Nanobody edits against a DUF192 domain-containing protein

The target is a DUF192 domain-containing protein from Microbacteriaceae: MTRQPSPTAKDALLRAASGQGADMFDDGYALHPIARQAAIATPSHWADLFVVSVDADGWVELADLDGGSVRCWHYDDLRDLLAPGAPVAVHTLYGVLAAGDELLNVSLARG

The starting nanobody, numbered sequentially along its chain like the target, is: QVQLQESGGGLVQPGGSLRLSCAASGSIFPPNLMGWYRQVPGKERELVATINKGGRTLFADSARGRFTISRGNAKNTVYLQMNNLKPEDTAVYYCWSRDWAVGPTSTWGQGTQVTVSS

Folding the sequences together gives this model.
Amino acid sequence: MTRQPSPTAKDALLRAASGQGADMFDDGYALHPIARQAAIATPSHWADLFVVSVDADGWVELADLDGGSVRCWHYDDLRDLLAPGAPVAVHTLYGVLAAGDELLNVSLARG
Amino acid sequence: QVQLQESGGGLVQPGGSLRLSCAASGSIFPPNLMGWYRQVPGKERELVATINKGGRTLFADSARGRFTISRGNAKNTVYLQMNNLKPEDTAVYYCWSRDWAVGPTSTWGQGTQVTVSS
């Protein structure tokens, strides 16, 4: 059974800022500069997490220290950037993964 | 901007103990996550232990059972108690934190040397 995701606040932001033709900025692909700035400007949406696993197909399993978990996806292989146990953060409103000095656009999967 | 200052490194014999301290300053709010990484020359930094504001901890496998981490939240200070030290624990130990008030990037201390040698 397939479910199309609901439009997100990020989708609305990108459409308003970019107009049409922004497929390269779809969830899990390139991080649009406006989405980057919006994530930085809204610090209350960052969740502290730790890497549980990273696979070759762009899937990342994350967990916090309080029993929560998040699964996310990015189009590129992240195993050179992310190591199991490493601390990261996810911006839950705009789908941005912070790992070291890198900010990556991610698709957030329901757990 | 958060600044981190480590102390407590030194030379100890195998089986000995050291306590590392790290004080965070330059921010009104204490960072949510603080912790310790270590680096052996020629290798990448590796996580040792972290602690959040609520006192919940995570340890690398190499540290579990031998190290403890604690936090004085009112003083923006984190402590790493290292017991039963082994020669493979020899490294530069770096305090680490994240300060969301200035962005999602990490802050590092300058490092303190721990040497375990007979």

Nothing here has been measured; all structures and outcomes are computed predictions.

Is L33I, in CDR1, expected to increase the affinity of the binder for the target?

Prediction: No, a decrease is expected. The edit moves a hydrophobic side chain's branch point closer to the backbone. Neither design can be placed reliably on the target, so contacts cannot explain the difference. The starting design remains the reference, the best so far and the basis for further edits.

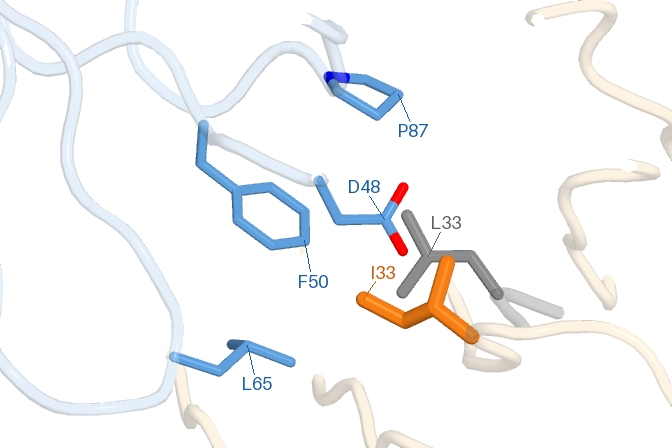
L33I near target D48, F50, L65 and P87, with the old side chain gray, the new one orange and target residues blue. These views use one predicted model apiece and draw its polar contacts as dashes; the text follows the consensus of the predictions, so the two can differ.

Do R56K in CDR2 and W100L and V102F in CDR3 together weaken predicted binding?

Prediction: No, they strengthen it, and a well-defined pose appears. Binder K56 rests against target L65, and binder L100 against target W46, A47 and D48, while binder F102 finds no lasting partner. Leucine may fit where tryptophan is too bulky, but the edits cannot be credited separately. This variant becomes the reference.

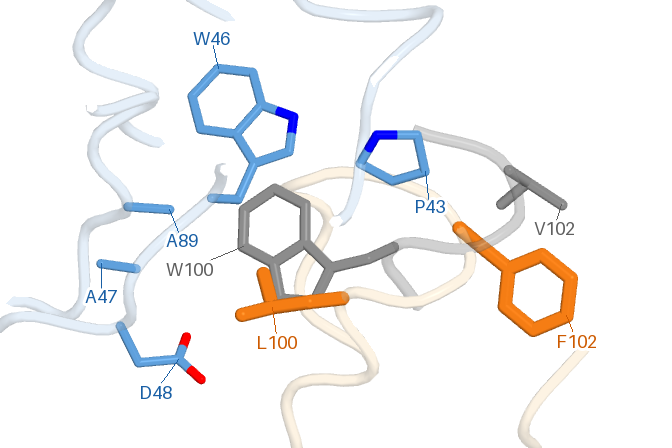
W100L and V102F with target P43, W46, A47, D48 and A89.

Good or bad for predicted binding: L33I with the CDR3 edits L100Q and S106D?

Prediction: Good. Binder Q100 gives up leucine's contact with target A47, keeps those with W46 and D48, and adds a hydrogen bond to D48. An amide plausibly suits this acidic neighbor better than a hydrocarbon does. Binder I33 lies against target D48 and F50, as leucine did. Binder D106 grazes target P87, where serine had no stable contact, and binder P104 now meets target A89. All three edits enter the reference, including L33I, which was unfavorable alone in the starting design.

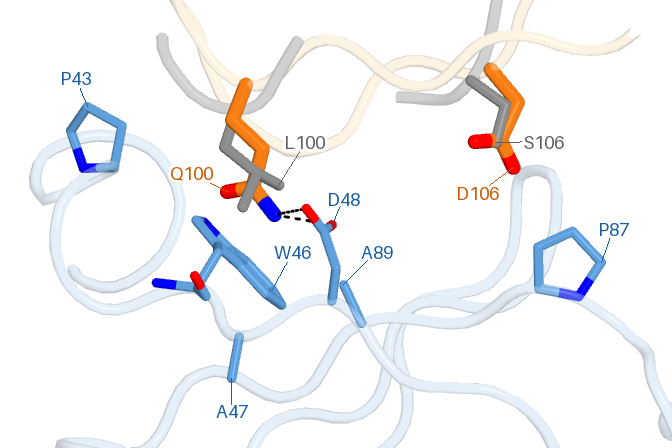
L100Q and S106D with target W46, A47, D48 and P87.

Tell me if W96N, at the base of CDR3, compromises predicted binding.

Prediction: Yes, severely. In the reference, binder W96 lies against target F50 and P87, whose rings suit a broad aromatic partner. With the small, polar asparagine there is no reliable pose, probably because that hydrophobic packing is lost. W96 stays.

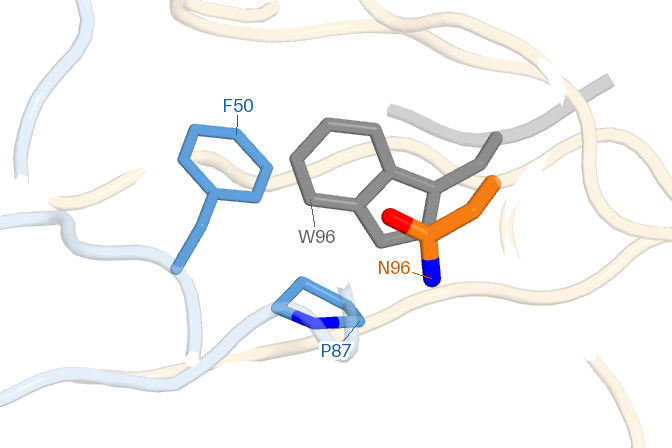
W96N with target F50 and P87.

True or false: compared with the reference, W96I changes predicted binding very little.

Prediction: False; binding deteriorates sharply, and the pose again becomes uncertain. Isoleucine is hydrophobic, so that property alone does not suffice. Taken with the asparagine result, this suggests that spanning target F50 and P87 takes the size or flat shape of tryptophan. The reference is unchanged.

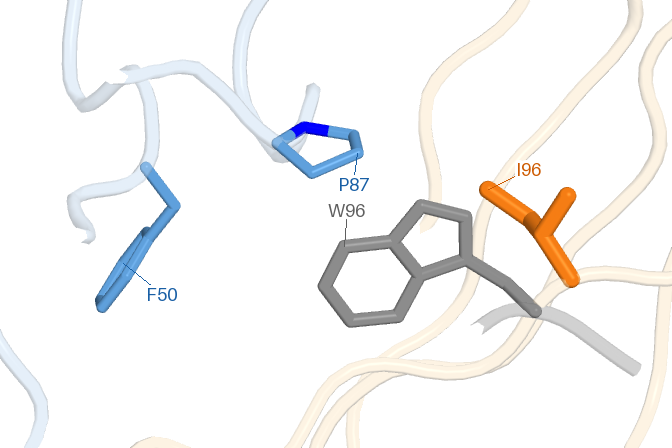
W96I with target F50 and P87.

If I51M were made in CDR2, would you expect a stronger or weaker binder?

Prediction: Stronger. Isoleucine and methionine both only brush target L65, so this contact does not explain the gain. The flexible, unbranched methionine may let the loop settle differently, though that is conjecture. M51 joins the reference.

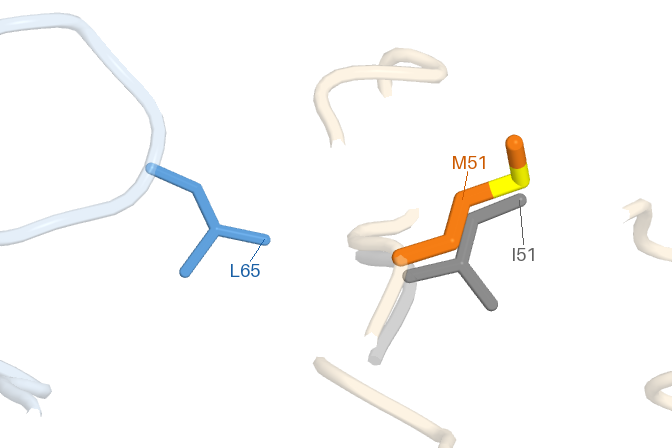
I51M with target L65.

Are K56R, Q100W and F102V together expected to increase affinity?

Prediction: No, a large decrease is expected. Restoring these three starting residues leaves no dependable pose. In the reference, binder K56 leans on target L65, and binder F102 lightly touches target P43. Binder Q100 now hydrogen bonds to both target D48 and the backbone of target W46. Tryptophan may be unable to reproduce those bonds, although the other edits could share the blame. The reference stands.

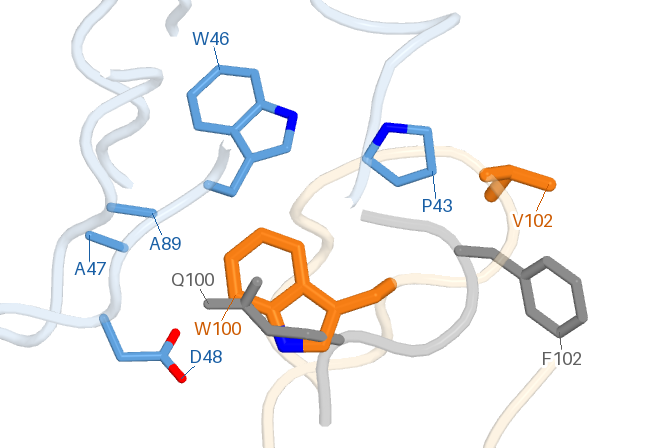
Q100W and F102V with target P43, W46, A47, D48 and A89.

Do T57P in CDR2 and R98L and G103M in CDR3 weaken predicted binding?

Prediction: Yes, greatly, and the binder can no longer be placed with confidence. Binder R98 lies along target D48, forms a salt bridge with it and hydrogen bonds to the backbone of target V88. Leucine can supply neither polar interaction. Binder T57 only skims target L65, and binder G103 skims target P43 and W46, but adding proline or removing glycine can also reshape a loop. The cause is unresolved, and none of the edits is kept.

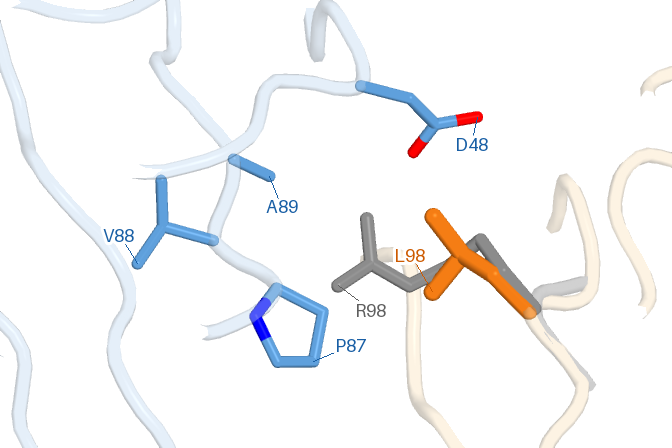
R98L, laid onto the reference's pose, with target D48, P87, V88 and A89.

Good or bad for predicted binding: N32S, in CDR1?

Prediction: Neither good nor bad. Binder N32 has only a glancing contact with target D48, whereas serine hydrogen bonds to it. Meanwhile, binder Q100 loses its bond to the backbone of target W46. The changes may offset each other, or both may matter little. The reference keeps N32.

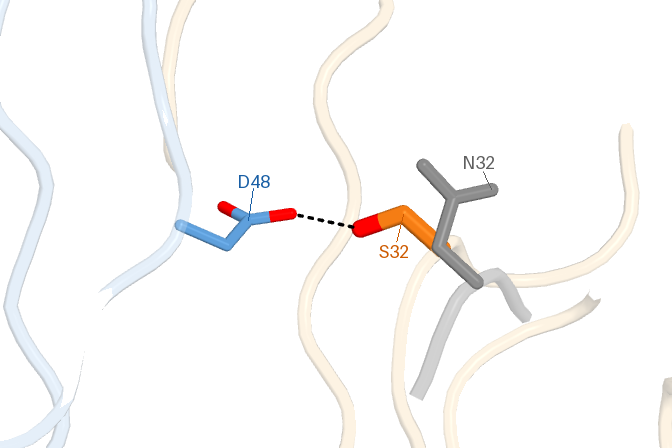
N32S with target D48.

Tell me if combining I33A, M51I and Q100L compromises predicted binding.

Prediction: Yes, it is badly compromised, and no clear pose remains. Alanine is probably too short to cover target D48 and F50 as binder I33 does. Leucine cannot make the side-chain hydrogen bonds of binder Q100, and M51I undoes a favorable edit beside target L65. An earlier design held a pose with both I51 and L100, so I33A or the combination is suspect. The reference holds.

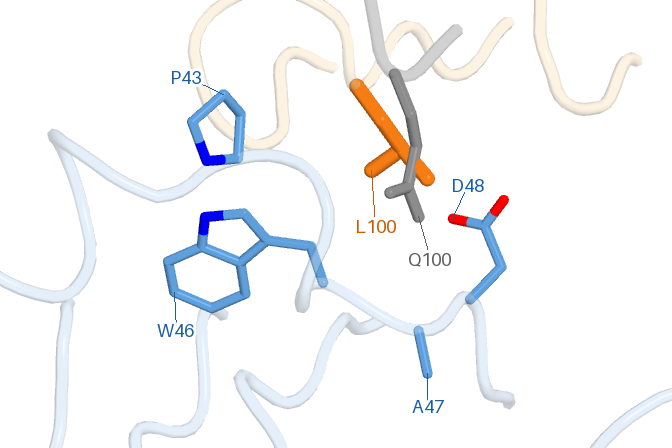
Q100L with target P43, W46, A47 and D48.

True or false: T50V in CDR2, with M51F and R98L, changes predicted binding very little.

Prediction: False; it deteriorates greatly, and the pose is lost. Binder T50 sits against target F50, and valine has a similar shape without the hydroxyl. Phenylalanine puts a rigid ring in place of binder M51, near target L65. R98L again removes the salt bridge to target D48 and the bond to the target V88 backbone, a likely cost but not an isolated one. The edits are dropped.

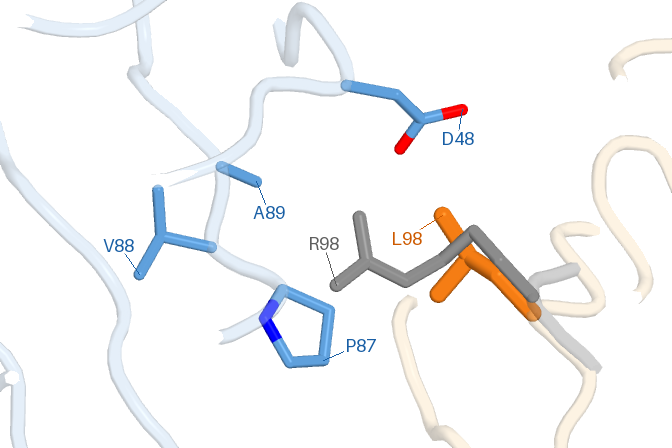
R98L, laid onto the reference's pose, with target D48, P87, V88 and A89.

If Q100M alone were made, would you expect a stronger or weaker binder?

Prediction: Much weaker. Methionine still touches target W46, but loses glutamine's hydrogen bonds and its packing against target D48. Binder L47 also leaves target G85. New contacts from binder R98, P104 and W108 to target V88, A98 and P87, respectively, do not compensate. Since the two side chains are similar in size, the polar amide appears to be what matters. Q100 stays.

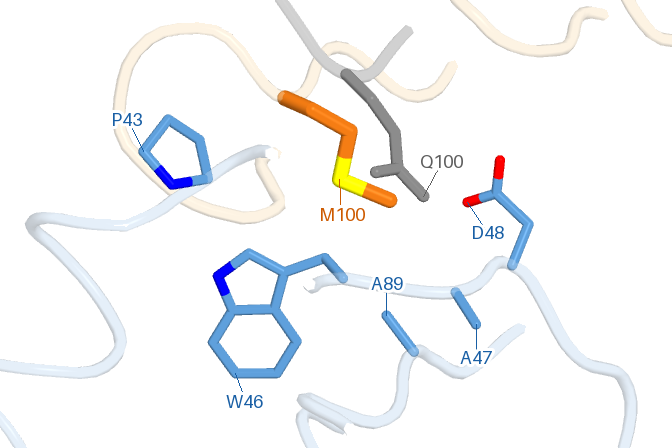
Q100M with target P43, W46, A47, D48 and A89.

Are T50L, M51L and F102L together expected to increase affinity?

Prediction: No, a steep decrease is expected. Binder L50 keeps threonine's contact with target F50 and also reaches L65. Binder L51 grazes target L65 as methionine did, and binder L102 loses phenylalanine's faint contact with target P43. Binder W108 gains target P87, but binder Q100 loses its packing on target D48 and its bond to the W46 backbone. The added bulk at binder position 50 may shift the pose, though no edit is tested alone. The reference is retained.

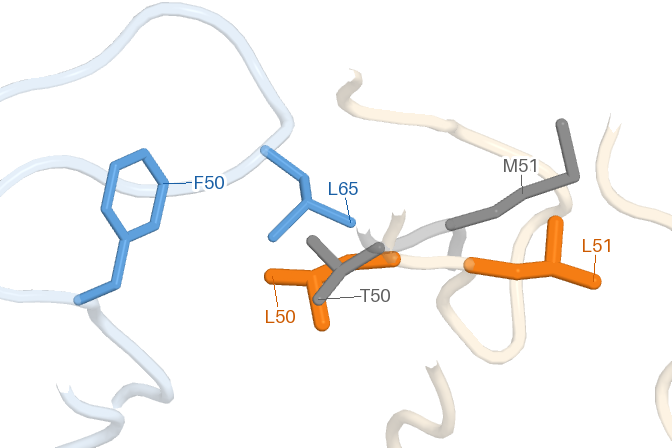
T50L and M51L with target F50 and L65.

Do R98L, Q100W and G103F, all in CDR3, weaken predicted binding?

Prediction: Yes, by a wide margin, with no trustworthy pose. The variant replaces both binder R98 and Q100, the main polar partners of target D48, with hydrophobic residues. It also puts a ring where binder G103 passes target P43 and W46. Lost polar pairing and crowding are both plausible causes. Nothing is carried forward.

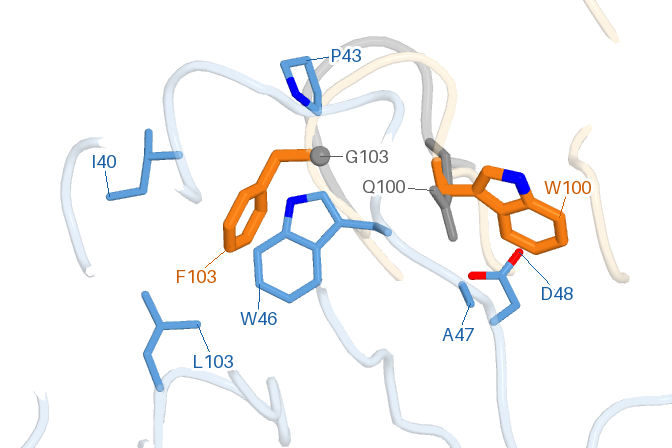
Q100W and G103F, laid onto the reference's pose, with target P43, W46, A47 and D48.

Good or bad for predicted binding: I33V with the CDR2 edits N52D and K56R?

Prediction: Very bad. Binder positions 52 and 56 both keep their contact with target L65, and R56 adds a salt bridge to target D66. Binder P104 and W108 gain target A98 and P87, respectively. However, the shorter binder V33 touches target D48 without reaching F50, binder R98 and Q100 stop packing against D48, and Q100 loses its bond to the target W46 backbone. Losses around D48 and F50 seem to outweigh the gains, so the reference stays.

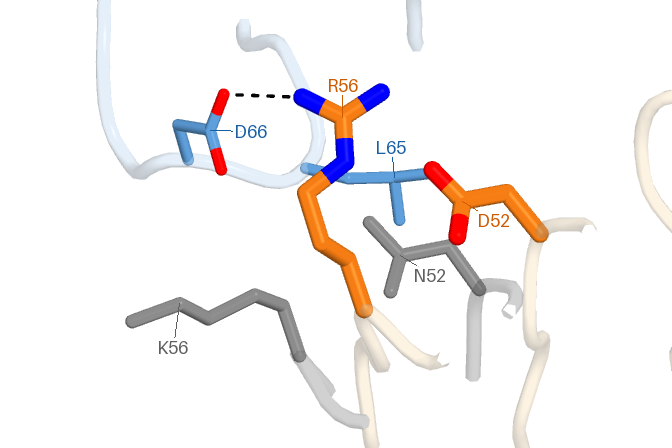
K56R and N52D with target L65 and D66.

Tell me if D99L, in CDR3, compromises predicted binding.

Prediction: It doesn't; it strengthens it. Neither side chain makes a lasting target contact, and binder Q100 even loses its bond to the target W46 backbone, so the contacts do not account for the gain. Removing a negative charge near an acidic target surface could help, as could a change in loop shape. This variant becomes the reference.

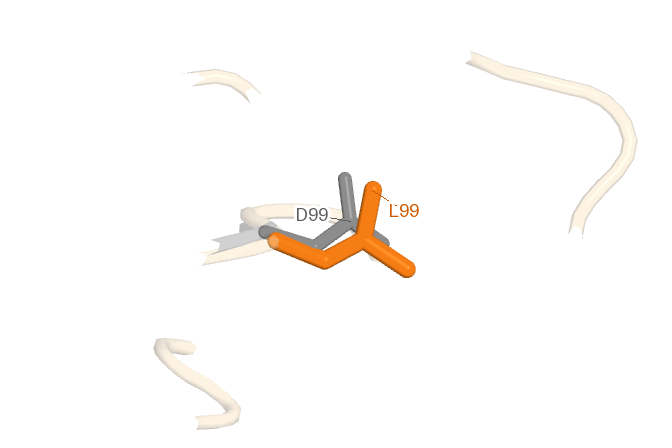
D99L, with no target residue close enough to be drawn.

The best design overall carries L33I, I51M, R56K, D99L, W100Q, V102F and S106D. It has a confidently modelled interface and is predicted to bind far better than the start.

Its sequence is: QVQLQESGGGLVQPGGSLRLSCAASGSIFPPNIMGWYRQVPGKERELVATMNKGGKTLFADSARGRFTISRGNAKNTVYLQMNNLKPEDTAVYYCWSRLQAFGPTDTWGQGTQVTVSS

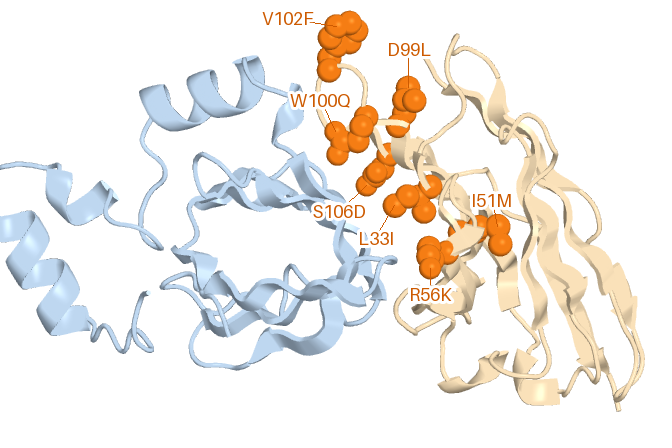
The final complex, with the target pale blue, the binder pale orange and side chains that differ from the start as orange spheres.

What does this target want from a binder?

The predictions favor a large aromatic residue across target F50 and P87, supplied by binder W96, and polar partners for target D48, supplied by binder Q100 and R98. Single edits support W96 and Q100. The case for R98 rests on its salt bridge, its bond to the target V88 backbone and combined edits. Q100's bond to the target W46 backbone appears dispensable.

Around these, the modelled interface has binder I33, T50 and L58 on target F50, and binder N52, K56 and L58 on target L65. Binder P104 covers target W46 and A89. From the framework, binder Y37 and L47 meet target G85, with Y37 bonding to its backbone and resting on P87. Binder M51 and L99 are favored despite little or no target contact.

The predictions argue against shrinking binder W96 or putting a hydrophobic residue in place of Q100 and, less firmly, against replacing R98, shortening I33 or enlarging G103. They do not reward extra contacts at the edges when those with target D48 and F50 are given up.